# A minibinder on the loops of a Streptomyces SRPBCC protein

The binder covers a surface of the target, an SRPBCC family protein from Streptomyces, that is built largely of loops, flanked by strands and the start of a helix. Glycines, alanines and prolines lie there among aromatic and acidic side chains.

Target sequence: MKPVTDIDRSAPVIVRADIEIDAPLEEVWELHSQVSAWPDWFPDIRIAEIDGPFAPGAHITWGAHGYEELFPARIGLIEHQHRTAWDGSNAGIYGIHAFSFTRRGNKIHVETAESWDTNPGPHAVSTLQTFLQNWLSNLKDTAEGICSRKVCRRQPRT

Starting 65-residue minibinder: DLEKMRKAFKGVPPEEYQFYKKFLLELAKKKGVSEEELDEIVEKAAKKGPKNSLALYISAYKAIE

Folding the sequences together gives this model.
Amino acid sequence: MKPVTDIDRSAPVIVRADIEIDAPLEEVWELHSQVSAWPDWFPDIRIAEIDGPFAPGAHITWGAHGYEELFPARIGLIEHQHRTAWDGSNAGIYGIHAFSFTRRGNKIHVETAESWDTNPGPHAVSTLQTFLQNWLSNLKDTAEGICSRKVCRRQPRT
Amino acid sequence: DLEKMRKAFKGVPPEEYQFYKKFLLELAKKKGVSEEELDEIVEKAAKKGPKNSLALYISAYKAIE
């Protein structure tokens, strides 16, 4: 199959979330791109591993709290500090997860979306919605916390 | 039949239960697992105390594949 570059916009399930982050893009991207460190700042992920560089063709294996099983993901797209996309199948569901990072004034607008090729019902879709919202909230809190501690020069107070 | 499966997914909305049942039955058929064996596999997964119905489904699915 061709590498994915974005979600399937015709899929029966599409879930989206976005957030504004007041931190340098390079710090936000560092948190996003260091897959093995995701459990350090995103408590819903208990383990995450990648089998090579953060680039198309690399395979991510990750596990969520509350699930004993591990989930595969294959990176299809990496546009440095702009967009990522990866896909995977688990338990009969094929999903595509995408992120975008855009400068908006002095802040970073982060969008994420995930599409599923089948609809297992509203409880599962709600679980995905919460998971994506928590992903962005933890990314924001961590990036902004790091910037605070490091006396971030991109945020002069005048 | 599948009495243990119905009990394990008790309280799950009908459309979600039908999804889980359909996919587990299809996989069981592909793997040569009988409906009786599938029912036991689901009960065993349920006894592990999964967080929610999706976790139960994934646990049972993975036990078959």

All structures and effects on binding described here come from computed models of the complex, not from measurement. Each variant is made from the best design so far, called the parent, and compared with it.

## The fourth helix

Tyr57Trp, in the binder's fourth helix, ranks lower than the starting design. The tyrosine rests against target Ala91 and hydrogen-bonds to its backbone. Tryptophan is bulkier and lacks the hydroxyl, which may explain the result, but the variant cannot be placed reliably on the target.

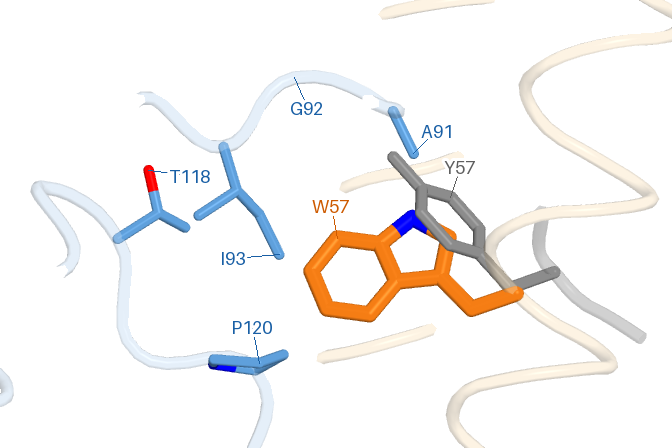
Tyr57Trp near target Ala91, Gly92 and Ile93, with the old side chain gray, the new one orange and target residues blue. In every panel, a dashed line is a polar contact in that particular model; the description keeps to bonds found in a majority of the models.

Ala55Phe, in the same helix, is predicted to stabilize the complex greatly. Alanine reaches only target Tyr67, whereas phenylalanine spans Tyr67 and Ala64, probably burying more nonpolar surface. Contacts shift elsewhere too: binder Glu16 gains a hydrogen bond to the backbone of target Ala124, while binder Lys51 stops packing against target Gly66. This variant becomes the parent.

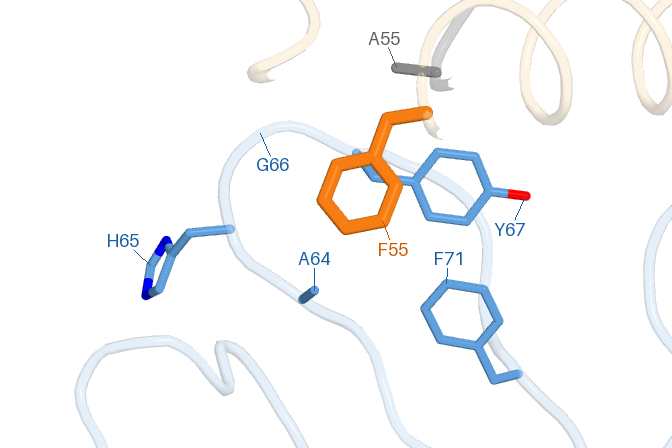
Ala55Phe beside target Ala64, Gly66, Tyr67 and Phe71.

## Binder loops at the rim

Gly11Gln, a loop substitution, comes out far behind in the prediction. Glycine only grazes target His123; glutamine finds no lasting partner, and binder Glu15 loses its contact with target Pro122. The loop may depend on a backbone conformation that glycine adopts more easily than other residues.

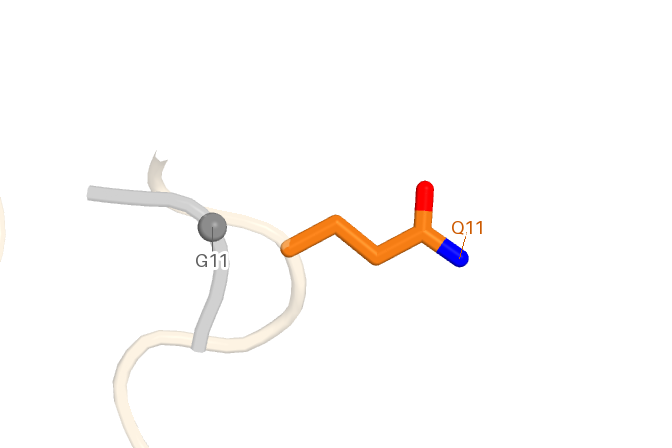
Gly11Gln, with no target residue near enough to be drawn.

Asn52Leu, in the loop before the fourth helix, underperforms in silico. Both side chains merely brush target Thr127, so the added hydrophobicity finds little to cover. Binder Tyr20 loses contact with target Pro120, but the local contacts do not explain the result.

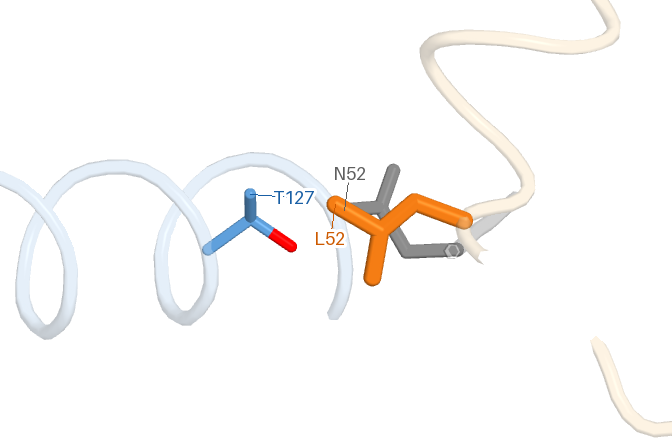
Asn52Leu next to target Thr127.

Gly11Ile is predicted to be severely damaging. The position has only a glancing contact with target His123 in the parent, and the variant's binding geometry is uncertain. Since polar and nonpolar replacements both fare badly, the loss of glycine itself is the likely cause.

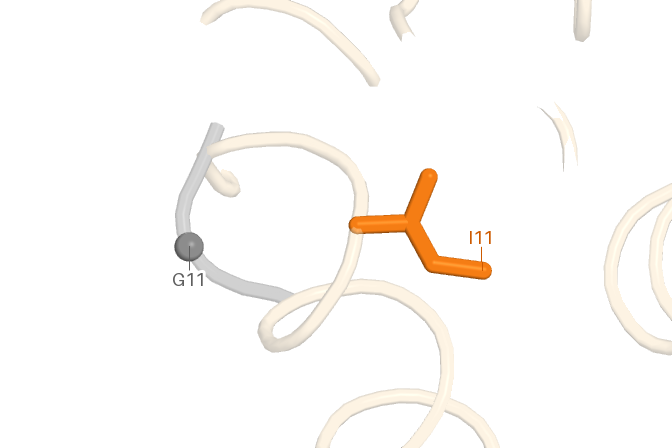
Gly11Ile, laid onto the parent's pose, with no target residue close enough to show.

## The patch around target Tyr67

Phe55Ser ranks far lower than the parent. Serine still touches target Tyr67 and adds a hydrogen bond to the backbone of target Gly66, but it cannot reach Ala64. Binder Glu16 also loses its bond to target Ala124. A small polar contact appears to be a poor exchange for the ring's broad packing.

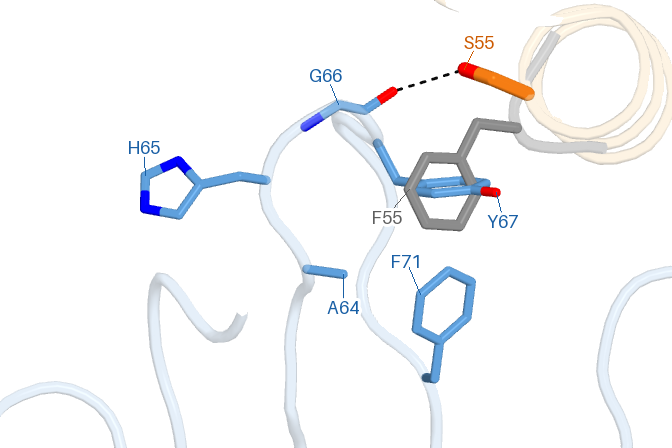
Phe55Ser with target Ala64, Gly66 and Tyr67.

Ile58Met, a turn further along the fourth helix, is predicted to be advantageous. Both residues lie against target Tyr67, Phe71 and Ala91. The new contacts arise nearby, where binder Ser59 hydrogen-bonds to target Glu68 and binder Lys51 settles against target Gly66. Removing a β-branched side chain, which is constrained in a helix, may let this segment sit more comfortably. Met58 is carried forward with Phe55.

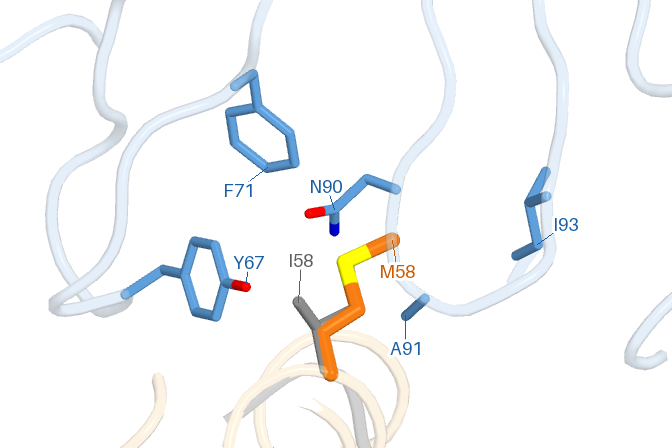
Ile58Met among target Tyr67, Phe71, Asn90 and Ala91.

Phe55Ala, which restores the starting residue in the new parent, is predicted to destabilize the complex markedly. The ring covers target Ala64, Gly66 and Tyr67, and alanine retains only Tyr67. Binder Leu54 also parts from target Trp116. Gains elsewhere, including a hydrogen bond from binder Asn52 to target Tyr67, apparently cannot compensate.

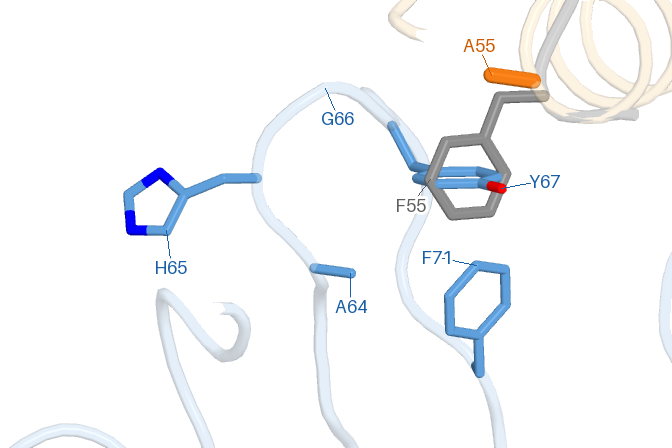
Phe55Ala facing target Ala64, Gly66 and Tyr67.

## Target Pro122 and His123

Pro13Tyr, in the loop before the binder's second helix, underperforms by a wide margin in silico. Tyrosine keeps proline's partners, target Pro122 and His123, but its neighbors are disturbed. Binder Glu15 leaves target Pro122, and binder Glu16, though gaining a hydrogen bond to target His123, loses its hold on Pro120 and Ala124. Proline's rigidity plausibly helps to position these glutamates.

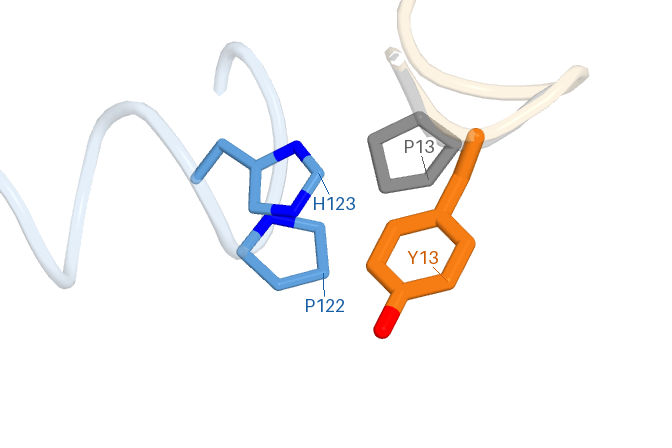
Pro13Tyr against target Pro122 and His123.

## Around target Ala91

Met58Leu is predicted to be tolerated, without improving on the parent. Leucine stays on target Tyr67 and Phe71 but gives up Ala91, while binder Ser59 comes to touch target Tyr67. The Ala91 contact seems dispensable at this position, and Met58 stays.

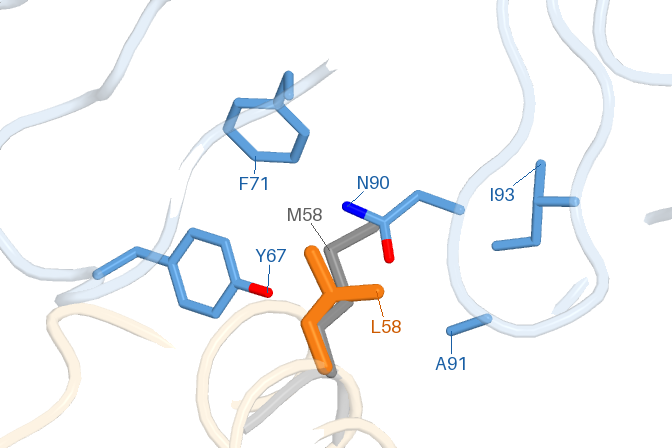
Met58Leu near target Tyr67, Phe71 and Ala91.

Tyr61Trp, toward the end of the fourth helix, ranks about level with the parent. The larger ring keeps the contact with target Ala91 and extends to Gly92, perhaps burying too little extra surface to matter. Tyrosine is retained.

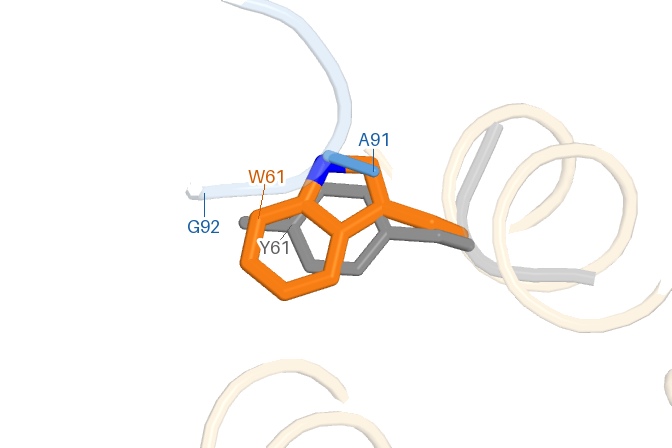
Tyr61Trp beside target Ala91 and Gly92.

With Met58Phe, the prediction is essentially unchanged. Phenylalanine meets target Tyr67, Phe71 and Ala91 just as methionine does, and binder Ser59 again picks up target Tyr67. Aromatic neighbors do not necessarily reward another ring, and the substitution is not kept.

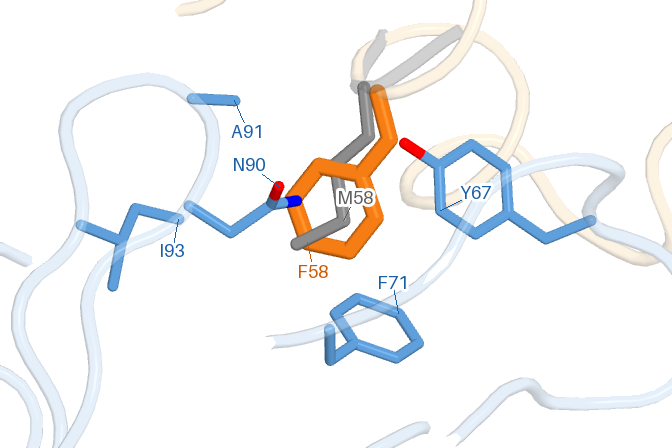
Met58Phe among target Tyr67, Phe71 and Ala91.

## Backbone groups of the target

Lys51Asn, in the loop before the fourth helix, comes out roughly even in the prediction. Lysine's salt bridge to target Asp44 gives way to a hydrogen bond with the backbone of target His65. Packing against target Gly66 and the main-chain hydrogen bond to it both persist. One polar interaction may offset the other, and the parent keeps lysine.

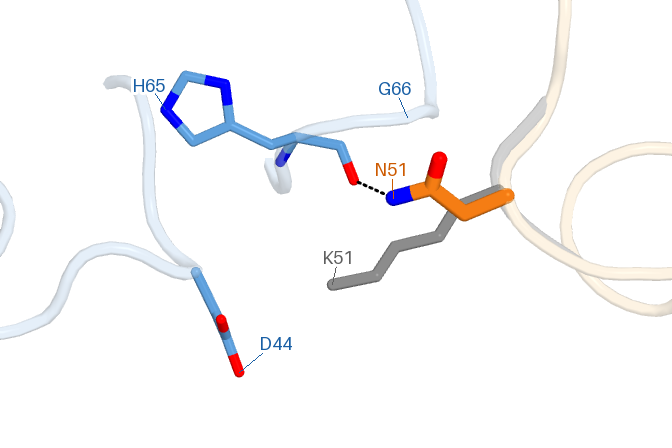
Lys51Asn with target Asp44, His65 and Gly66.

Glu16Phe, in the second helix, is predicted to destabilize the complex severely. Glutamate lies along target Pro120, Gly121 and His123 and hydrogen-bonds to the backbone of His123 and Ala124. These last residues belong to the first turn of a helix, where unpaired amide groups suit a carboxylate. Phenylalanine cannot provide such a cap and makes no persistent target contact. Binder Pro13 and Glu15 also lose target Pro122, suggesting that the glutamate anchors this region.

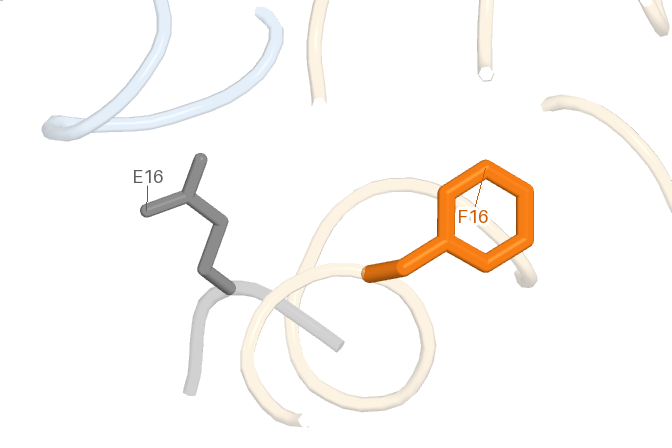
Glu16Phe, with the parent binder laid onto the new pose and no target residue near enough to be drawn.

## The helix face toward target Tyr67 and Phe71

Phe55Pro falls far behind the parent in the prediction. Proline keeps target Tyr67 but loses Ala64 and Gly66, and binder Glu16 loses its bond to target Ala124. Proline may strain the helix, but the simpler inference is that, like serine and alanine, it lacks the reach of phenylalanine.

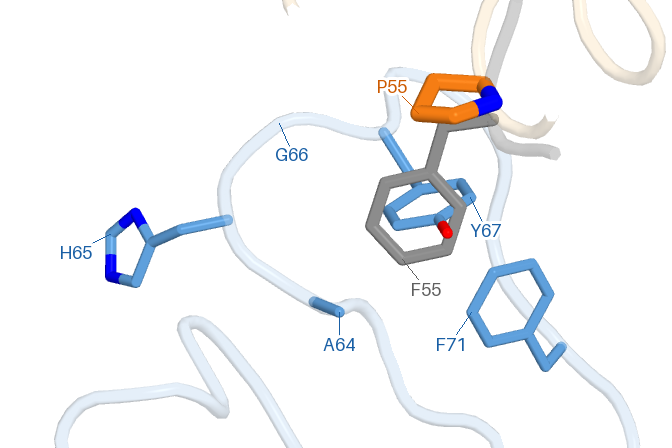
Phe55Pro beside target Ala64, Gly66 and Tyr67.

Met58Ser is predicted to be about neutral. Serine keeps target Tyr67, gives up Phe71 and Ala91, and hydrogen-bonds to target Asn90, while binder Phe55 takes up contact with target Phe71. That so small a residue suffices suggests that the earlier gain owes more to removing isoleucine than to methionine's own packing. The parent stands.

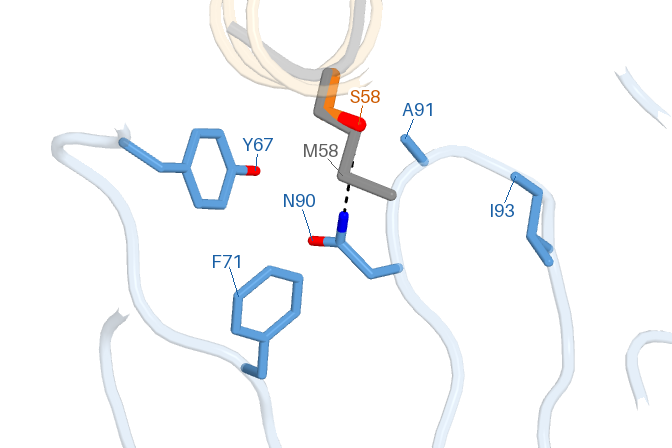
Met58Ser near target Tyr67, Phe71 and Asn90.

## The interface as a whole

The best design carries Ala55Phe and Ile58Met. It ranks far higher than the starting design, and its interface is predicted with confidence.

Final sequence: DLEKMRKAFKGVPPEEYQFYKKFLLELAKKKGVSEEELDEIVEKAAKKGPKNSLFLYMSAYKAIE

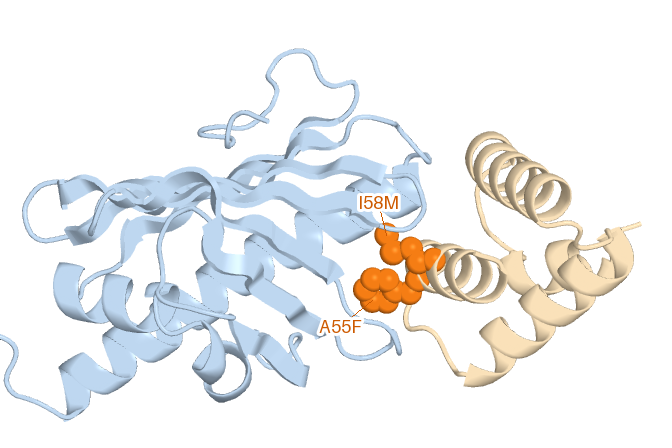
The final complex, with the target pale blue, the binder pale orange and the side chains from Ala55Phe and Ile58Met as orange spheres.

The predictions favor a binder anchored by a large nonpolar ring at position 55, spread over target Ala64, Gly66 and Tyr67, and by a glutamate at position 16, capping the target helix at His123 and Ala124. They also favor keeping binder Gly11 and Pro13, probably for the shape of their loop, along with Asn52 and, less certainly, Tyr57.

Other binder positions allow more choice. Methionine, leucine, phenylalanine and serine rank alike at 58, as do tyrosine and tryptophan at 61 and lysine and asparagine at 51. The models argue against small residues at 55, isoleucine at 58, a hydrophobic ring in place of the carboxylate at 16, and bulkier replacements for the loop's glycine and proline.